# Antibody Fv design against a YcgL domain-containing protein

The target was a YcgL domain-containing protein from Pseudomonadales.

Target sequence: MSVKHLYIFFNDGQRMSLAFPTQKEDPLQAIRGLREQMNTPFISFEVDGDLLMIPRESIKYIQVCPAPSGLPELTIRGASLLE

Starting Fv, numbered sequentially along each chain: VH: EVQLVQSGAEVKKPGESLKISCKGSGYTFTKYIMHWVRQAPGQRLEWMGSIKVSTGRIAYNQKFKDRFVFSLDTSVSTAYLQISSLKAEDTAVYYCARDSAGALAYWGQGTTVTVSS VL: DIQMTQSPSSVSASVGDRVTITCSASQGIGGYFNWYQQKPGKAPKLLIYHADTLQSGVPSRFSGSGSGTDFTLTISSLQPEDFATYYCQYYRNMIATFGGGTKLEIK

In silico complex, binder last:
Amino acid sequence: MSVKHLYIFFNDGQRMSLAFPTQKEDPLQAIRGLREQMNTPFISFEVDGDLLMIPRESIKYIQVCPAPSGLPELTIRGASLLE
Amino acid sequence: EVQLVQSGAEVKKPGESLKISCKGSGYTFTKYIMHWVRQAPGQRLEWMGSIKVSTGRIAYNQKFKDRFVFSLDTSVSTAYLQISSLKAEDTAVYYCARDSAGALAYWGQGTTVTVSS
Amino acid sequence: DIQMTQSPSSVSASVGDRVTITCSASQGIGGYFNWYQQKPGKAPKLLIYHADTLQSGVPSRFSGSGSGTDFTLTISSLQPEDFATYYCQYYRNMIATFGGGTKLEIK
């Protein structure tokens, strides 16, 4: 199961949406790589041939769609949004 | 609704120039990449190049980097293709197309260009 | 520089047939691969992006598969409106290359 979409929500209310081909490698490995970047000052993406270096502190949260078949450790499961 | 509306058909003589417009509506014009695609009568689609609207950065198919110029007017959400020193072989339909999710999801209606007699 | 080779160049088929069209890249391109349909006098229409993902509004009888160098478009049960020319495309990082097209004709 591969990540198809990644949504980045910024603290200033802006959003970035990224799409990926299905032939990506192990999706859990990709999630771990993303989490490792959260320990650095910048999170980097190649988008349309450009390198985007996004300051970590500008990110409110990241939504990964669909959820990988193996969820990261310490994930609270089964939640539904109220109303 | 996303729409790309191109300027009308052109009949030109060899050696003349022309400028095709492609006006985008229904989306944020500066957020996407605009592509130009040519199709000569009865022939395959040819990718000519693209322009990233936010920066003006251009990628040309090497075949088209000589007489073909891409430009923008973001104040009217319009991309342009200028062809100079027209040749009979430039007779074709020219399309603009906007990217989405790694593909050309939206296309203009095409501009038919006829060069010569 | 990536070359896209489509085969066959034309196919004659009847309504209800299963049709398969192939496309090969000159080197590995992962899944940065799309399929388009074009009817005479009309602009191309996106069918499938990223090799296997169906564009919104495209009938489920269309499917795509492949990765790396070899890609396939399948129409599971041909309908009258499917007679058209089909183009494959590599697209990544502002750069695109179309295949030569496959004309699907009624017979």
């Amino acid at each position: 199961m591969s990540v198809k979409h990644l949504y980045i929500f910024f603290n200033d209310g802006q959003r970035m949406s990224l799409a990926f081909p299905t032939q990506k490698e192990d999706p859990l490995q990709a999630i771990r790589g993303l989490r490792e970047q959260m320990n650095t000052p910048f999170i980097s993406f190649e988008v349309d041939g450009d390198l985007l270096m996004i300051p970590r502190e500008s990110i409110k949260y990241i939504q990964v769609c669909p959820a990988p078949s193996g969820l990261p450790e310490l994930t609270i499961r089964g939640a539904s949004l109220l109303e | 609704e996303v729409q790309l509306v191109q300027s009308g058909a052109e009949v030109k003589k060899p050696g003349e120039s022309l400028k095709i417009s492609c006006k985008g509506s229904g989306y944020t014009f500066t957020k996407y990449i605009m592509h130009w695609v040519r199709q000569a009568p009865g022939q395959r689609l040819e990718w000519m190049g693209s322009i990233k609207v936010s920066t003006g950065r251009i990628a040309y198919n090497q075949k088209f980097k000589d007489r073909f110029v891409f430009s923008l007017d973001t104040s009217v959400s319009t991309a342009y293709l200028q062809i100079s020193s027209l040749k009979a072989e430039d007779t074709a339909v020219y399309y603009c197309a906007r990217d989405s999710a790694g593909a050309l999801a939206y296309w203009g209606q095409g501009t038919t260009v006829t060069v010569s007699s | 520089d990536i070359q896209m080779t489509q085969s066959p160049s034309s196919v004659s088929a009847s309504v209800g047939d299963r049709v398969t069209i192939t496309c090969s890249a000159s080197q590995g391109i992962g899944g940065y691969f799309n399929w388009y349909q074009q009817k005479p006098g009309k602009a191309p229409k996106l069918l499938i992006y990223h090799a296997d993902t169906l564009q919104s509004g495209v009938p489920s009888r269309f499917s795509g598969s492949g990765s790396g160098t070899d890609f396939t478009l399948t129409i599971s049960s041909l309908q009258p409106e499917d007679f058209a020319t089909y183009y494959c495309q590599y697209y990544r990082n502002m750069i695109a290359t179309f295949g030569g097209g496959t004309k699907l004709e009624i017979k």

All structures here are models of the target–binder complex, and the binding outcomes are predictions from them rather than measurements.

## Light-chain D52L

The first candidate, light-chain D52L, made the modelled interaction weaker than that of the starting design, which remained the running best. This CDR-L2 aspartate had formed a hydrogen bond with T22 in a target loop. Leucine is similar in size but cannot make that bond, which may explain the loss. The candidate could not be placed reliably on the target, so its new contacts were unknown.

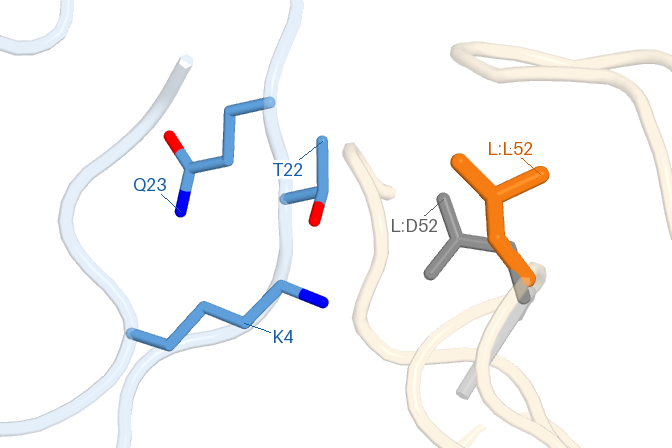
Light-chain D52L near target K4, T22 and Q23, with the old side chain gray, the new one orange and target residues blue. In every panel, a dashed line is a polar contact in that particular model; the discussion ignores those that don't recur across predictions.

## Heavy-chain R57N + light-chain H50F + D52L

With heavy-chain R57N and light-chain H50F + D52L, the modelled interaction became much weaker. Heavy-chain R57, in CDR-H2, had formed a salt bridge with target D50 and a hydrogen bond to the D48 backbone. Light-chain H50, in CDR-L2, had rested against target A19, F20 and P21 while hydrogen bonding to the F20 backbone. Phenylalanine keeps a ring but loses the polar nitrogens, and asparagine has no charge. No dependable pose emerged, and the added damage could not be assigned to either new edit.

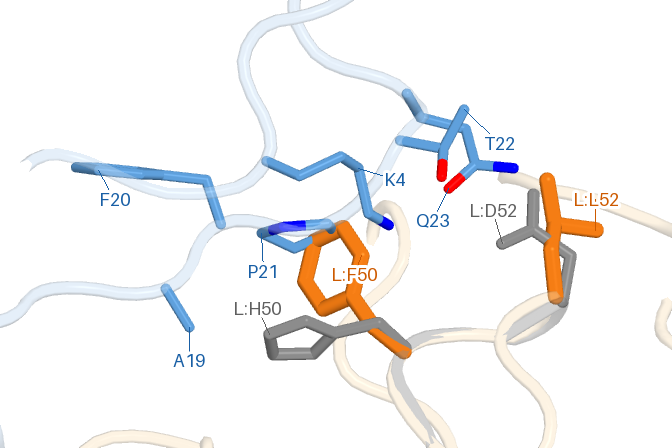
Light-chain H50F + D52L, laid onto the earlier design's pose, beside target K4, A19, F20, P21 and T22.

## Light-chain G31F

Light-chain G31F weakened the modelled interaction greatly. The CDR-L1 glycine had only grazed target P21, and the phenylalanine version found no settled position on the target. A large ring may have had no room there, or the loop may have relied on glycine's backbone freedom.

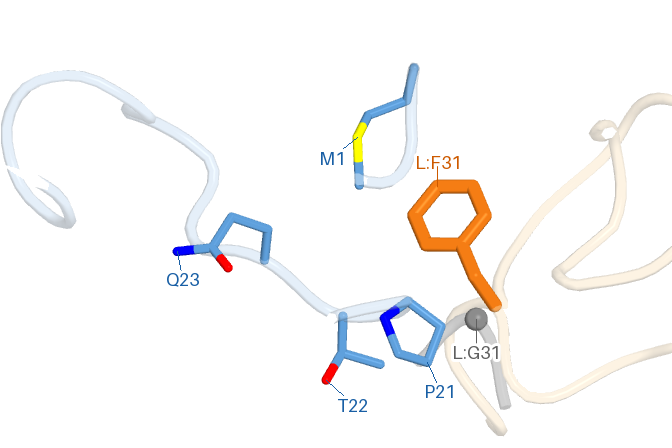
Light-chain G31F with target M1, P21, T22 and Q23.

## Light-chain G31A

The smaller edit light-chain G31A also gave a weaker modelled interaction, though the drop was less severe. Again the pose was uncertain. Since even a methyl group carried a cost, tight space beside target P21 or a glycine-dependent loop shape both remained plausible. The starting design was still the running best.

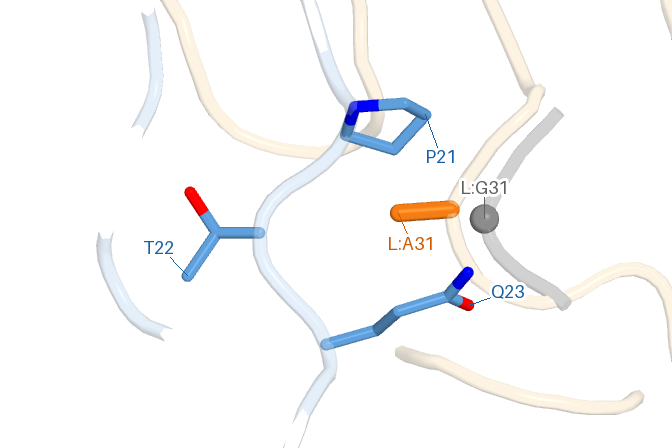
Light-chain G31A with target P21, T22 and Q23.

## Heavy-chain Y32H + S100R + light-chain T53D

Combining heavy-chain Y32H + S100R with light-chain T53D made the modelled interaction much stronger, and this candidate became the running best. In CDR-L2, the threonine's hydrogen bond to K4, on a target strand, became a salt bridge from aspartate. The hydrogen bonds from light-chain H50 to the target F20 backbone and from light-chain D52 to target T22 disappeared, so neither was indispensable.

The heavy-chain positions, in CDR-H1 and CDR-H3, made no lasting target contact before or after. The new charge pair was the most visible explanation, but this candidate alone could not separate the edits.

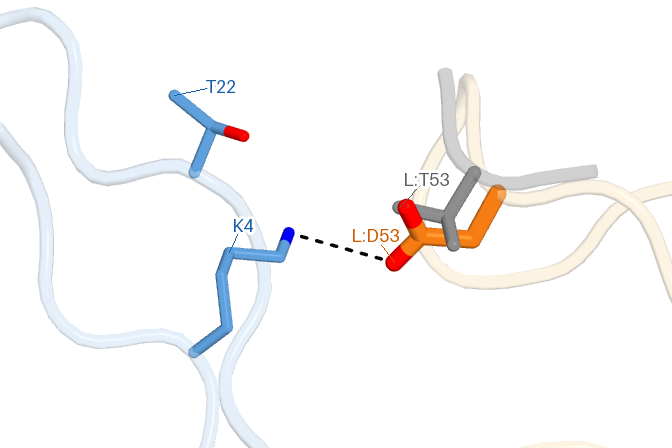
Light-chain T53D with target K4 and T22.

## Light-chain D53T

Reversing one edit, with light-chain D53T, left the modelled interaction weaker than in the running best. The salt bridge to target K4 returned to a hydrogen bond, and light-chain D52 regained its bond to target T22 without making up the difference. This isolated a real contribution from the aspartate in the models, probably through its charge, although it did not exclude help from the heavy-chain edits. Light-chain D53 was kept.

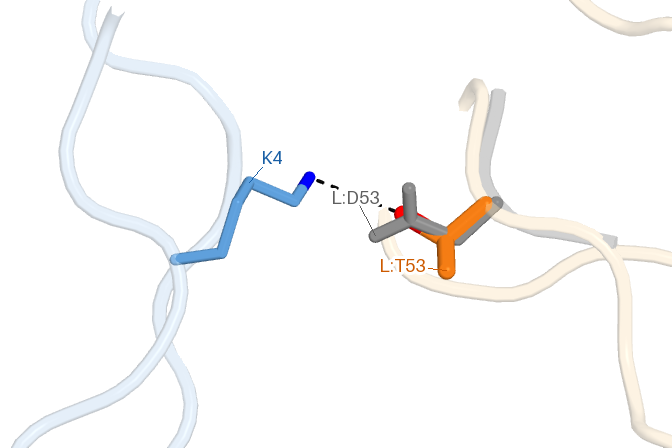
Light-chain D53T with target K4.

## Heavy-chain D99Q

The modelled interaction grew stronger with heavy-chain D99Q, which was carried forward into a new running best. The CDR-H3 aspartate had sat close to D48 in a target loop, putting like charges together. Glutamine removed that charge and hydrogen bonded to D48, and light-chain Y91 gained a hydrogen bond to the same residue. The gain probably came from replacing repulsion with donors suited to a carboxylate.

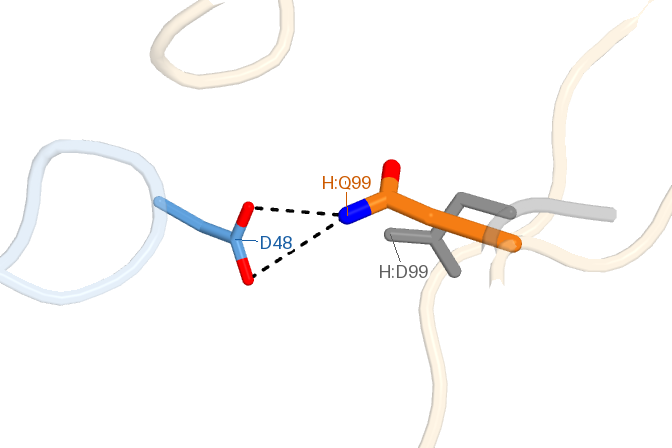
Heavy-chain D99Q with target D48.

## Light-chain Y32K

Light-chain Y32K produced a far weaker modelled interaction. The CDR-L1 tyrosine had lain against target P21. Lysine still reached the proline, but the pose shifted, and light-chain framework residue S67 lost the contact it made with target K24 in the running best. Aromatic faces fit well against proline rings, and a flexible, charged chain probably offered poorer support.

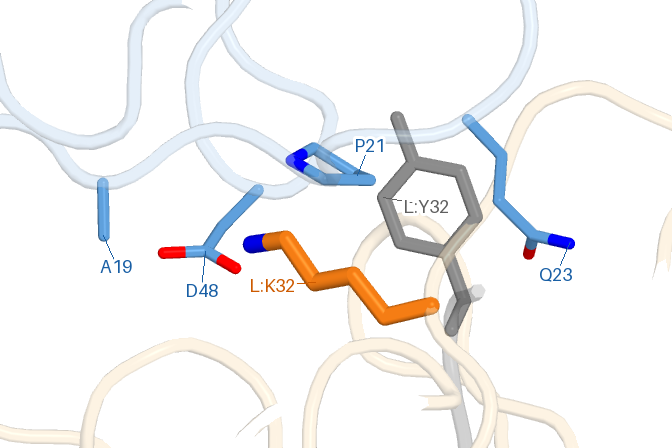
Light-chain Y32K with target A19, P21, Q23 and D48.

## Heavy-chain R57K + light-chain D53E + R92H

The candidate carrying heavy-chain R57K and light-chain D53E + R92H weakened the modelled interaction sharply. The new lysine kept the salt bridge to target D50, while heavy-chain K52 took over the bond to the D48 backbone. The longer glutamate touched target K4 and hydrogen bonded to H5, but made no salt bridge. In CDR-L3, histidine lost the arginine's salt bridge to target E46, and the light-chain S67 contact also went. The missing charge pairs were likely causes, though their shares were unresolved.

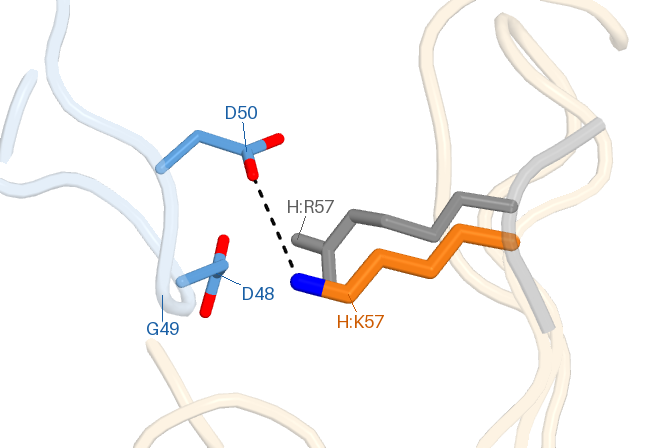
Heavy-chain R57K with target D48, G49 and D50.

## Heavy-chain R57H

On its own, heavy-chain R57H left the modelled interaction essentially unchanged, and the running best kept its arginine. Histidine made no persistent contact, giving up both the salt bridge to target D50 and the bond to the D48 backbone. Heavy-chain K52, which already paired with D50, picked up that backbone bond. This neighbouring CDR-H2 lysine apparently covered for the arginine, making it more dispensable than its contacts suggested.

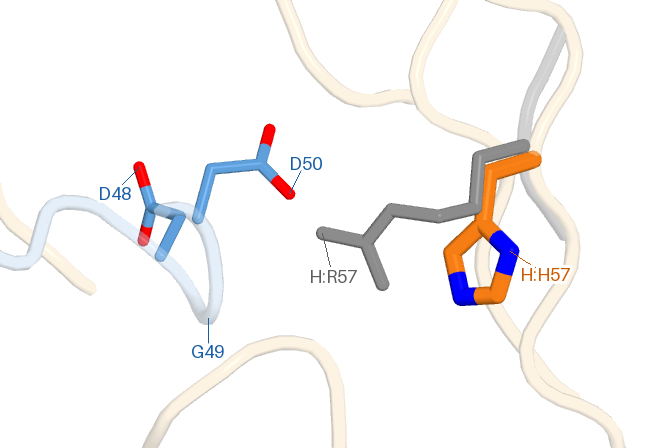
Heavy-chain R57H with target D48, G49 and D50.

## Heavy-chain R57H + light-chain G31S + N93M

When heavy-chain R57H was joined by light-chain G31S + N93M, the modelled interaction was much weaker. Heavy-chain K52 compensated as before, and the serine added a hydrogen bond to the target T22 backbone. In CDR-L3, N93 had nestled against target D48 and G49 and bonded to the G49 backbone; methionine touched E46 and G49 without that bond. Light-chain S67 also left target K24. Because R57H alone had been neutral, suspicion fell on the light-chain edits, singly or together.

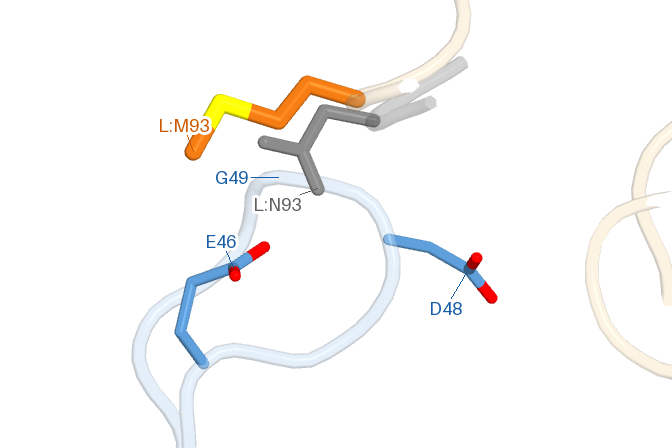
Light-chain N93M with target E46, D48 and G49.

## Heavy-chain Q99Y + light-chain H50Y + R92H

A large weakening of the modelled interaction followed heavy-chain Q99Y with light-chain H50Y + R92H. The original residues had supplied, respectively, the hydrogen bond to target D48, the fit against A19 through P21, and the salt bridge to E46. The tyrosines added bulk, and histidine gave up a dependable positive charge. Without a trustworthy pose, none could be singled out.

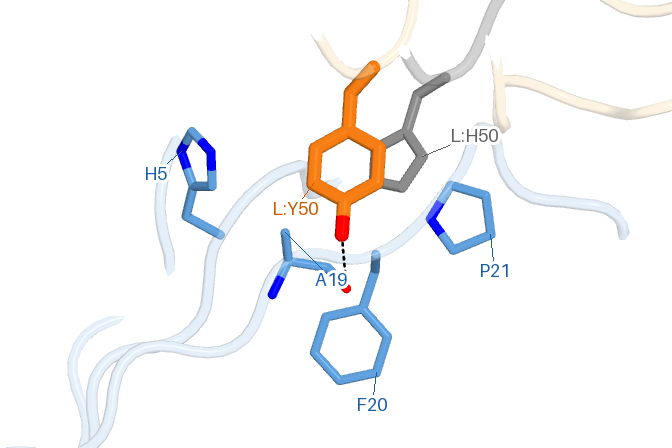
Light-chain H50Y with target H5, A19, F20 and P21.

## Heavy-chain S54N + Q99N + light-chain F33L

Heavy-chain S54N + Q99N with light-chain F33L gave a weaker modelled interaction. The edited sites in CDR-H2 and CDR-L1 had no steady contact with the target in either form. At heavy-chain 99, asparagine merely brushed target D48, and the hydrogen bonds to that residue from light-chain Y91 and heavy-chain R57 vanished too. Light-chain D52 recovered target T22, while S67 lost K24. An amide one methylene shorter may have lacked the reach, although indirect effects of the other edits remained possible.

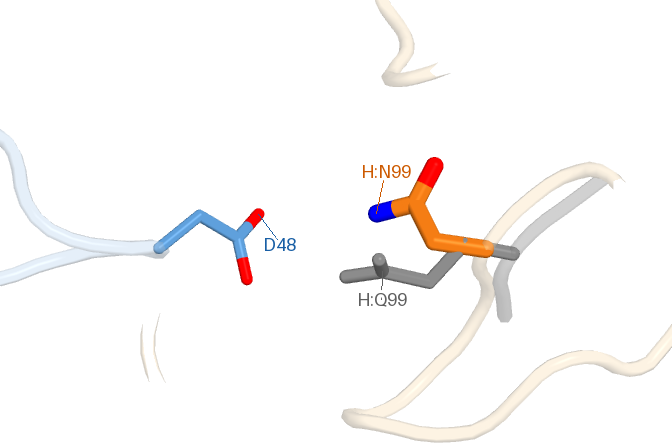
Heavy-chain Q99N with target D48.

## Heavy-chain I33D + light-chain Y32M + D53W

The modelled interaction fell off steeply with heavy-chain I33D and light-chain Y32M + D53W. The CDR-H1 isoleucine had sat against target D48, so aspartate there risked bringing back charge repulsion. Methionine removed the aromatic face next to target P21, and tryptophan removed the charge opposite K4. Each was a plausible liability, but the complex was too uncertain to show what happened.

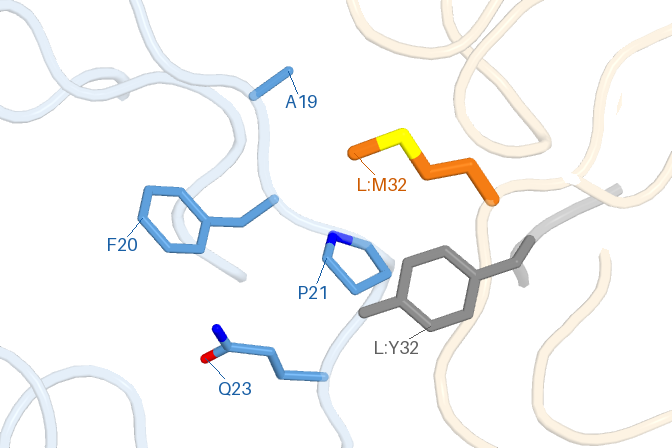
Light-chain Y32M with target A19, F20, P21 and Q23.

## Light-chain Y91R

Light-chain Y91R made the modelled interaction far weaker. The CDR-L3 tyrosine had hydrogen bonded to target D48, whereas arginine hardly reached it and formed no salt bridge. The bond to the D48 backbone passed from heavy-chain R57 to K52, and light-chain S67 lost target K24. An opposite charge nearby was evidently not enough; the rigid ring had probably held its donor in a position arginine could not match.

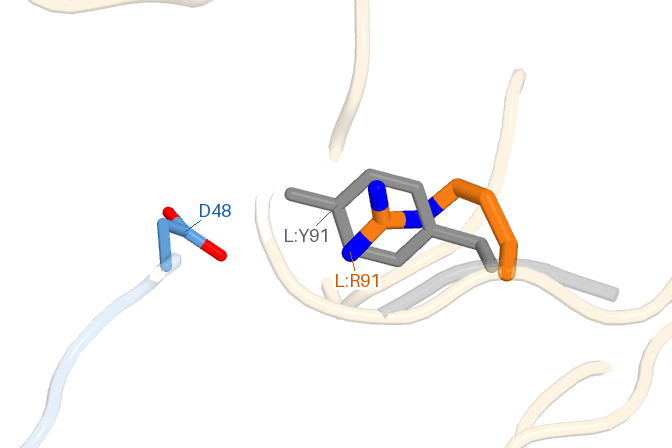
Light-chain Y91R with target D48.

## Light-chain N93L

With light-chain N93L alone, the modelled interaction weakened substantially. Leucine lay against target E46, D48 and G49 but could not reproduce the hydrogen bond to the G49 backbone, and the light-chain S67 contact was lost. As with methionine earlier, a nonpolar side chain seemed a poor substitute for an amide against this acidic turn.

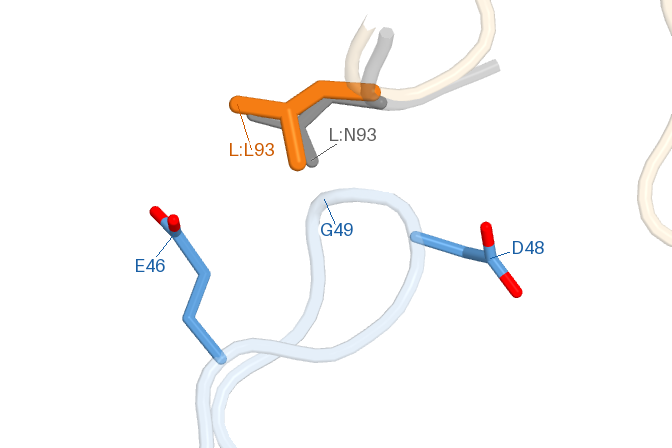
Light-chain N93L with target E46, D48 and G49.

## Heavy-chain R57S + light-chain G31L + D52G

Heavy-chain R57S with light-chain G31L + D52G left the modelled interaction much weaker and the pose unresolved. The arginine had already proved replaceable by histidine, and light-chain D52 now only skimmed target K4 and T22. Leucine in place of the glycine beside target P21 was therefore a reasonable suspect, in line with the earlier edits there, but it was not tested alone.

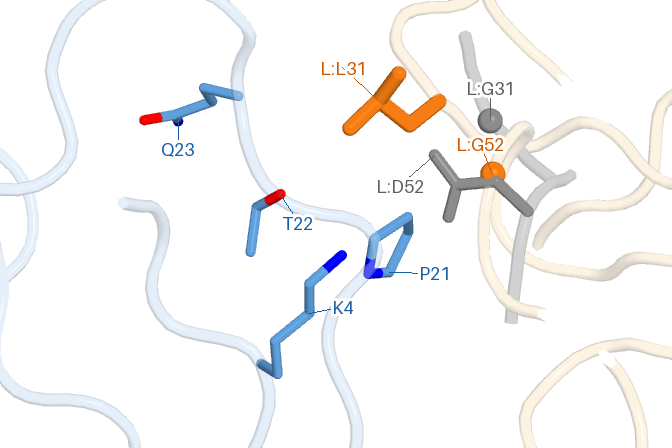
Light-chain G31L + D52G with target K4, P21, T22 and Q23.

## Heavy-chain R57H + A101F + light-chain Y32W

For heavy-chain R57H + A101F with light-chain Y32W, the modelled interaction came out weaker. In CDR-H3, alanine had scarcely met target A19, while phenylalanine spread over H5, S17, L18 and A19. Tryptophan stayed against target P21 and hydrogen bonded to T22. Light-chain G31 gained a backbone hydrogen bond with target P21, light-chain D52 paired with K24, and heavy-chain K52 again covered for the lost arginine.

However, light-chain H50 lost its contact with target A19 and F20. The larger rings may have displaced it, but the contacts did not fully explain why so many additions brought a net loss.

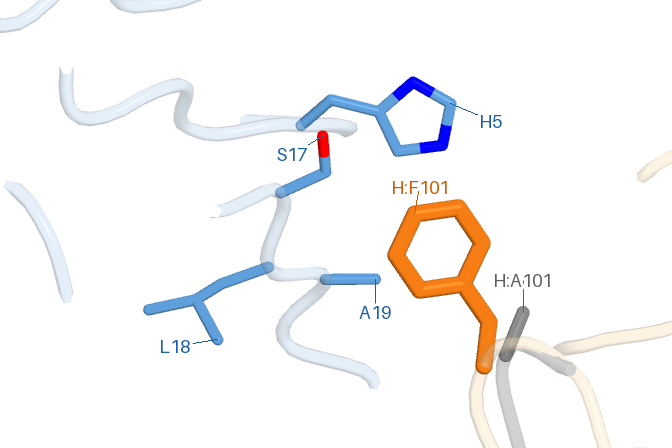
Heavy-chain A101F with target H5, S17, L18 and A19.

## The final design and what the target favored

The best design overall carried heavy-chain Y32H + D99Q + S100R and light-chain T53D. Its modelled interaction was much stronger than the starting design's, with moderate confidence in the predicted interface.

Final sequence: VH: EVQLVQSGAEVKKPGESLKISCKGSGYTFTKHIMHWVRQAPGQRLEWMGSIKVSTGRIAYNQKFKDRFVFSLDTSVSTAYLQISSLKAEDTAVYYCARQRAGALAYWGQGTTVTVSS VL: DIQMTQSPSSVSASVGDRVTITCSASQGIGGYFNWYQQKPGKAPKLLIYHADDLQSGVPSRFSGSGSGTDFTLTISSLQPEDFATYYCQYYRNMIATFGGGTKLEIK

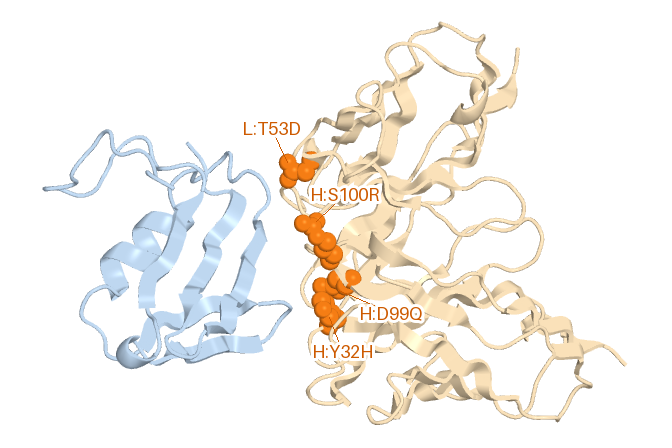
The whole final complex, with the target pale blue, the binder pale orange and side chains that differ from the start as orange spheres.

Around the target's acidic E46–D50 turn, the predictions favored well-placed hydrogen bond donors: glutamine at heavy-chain 99 and tyrosine at light-chain 91 for D48, and asparagine at light-chain 93 for the G49 backbone. Heavy-chain I33 lay against D48, while light-chain R92 and heavy-chain K52 paired with E46 and D50, though none of these was tested alone. Heavy-chain R57 could give way to histidine.

Elsewhere, the predictions favored aspartate at light-chain 53 opposite target K4, tyrosine at light-chain 32 against P21, and glycine at light-chain 31. Light-chain H50 covered target A19 through P21, and was only ever replaced in combinations that fared poorly.

The models argued against a negative charge beside target D48, nonpolar residues at light-chain 93, leucine at light-chain 52, any side chain tried at light-chain 31, and flexible cations in place of the light-chain tyrosines at 32 and 91. Matching charge and donor geometry was predicted to help more than adding bulk or contacts.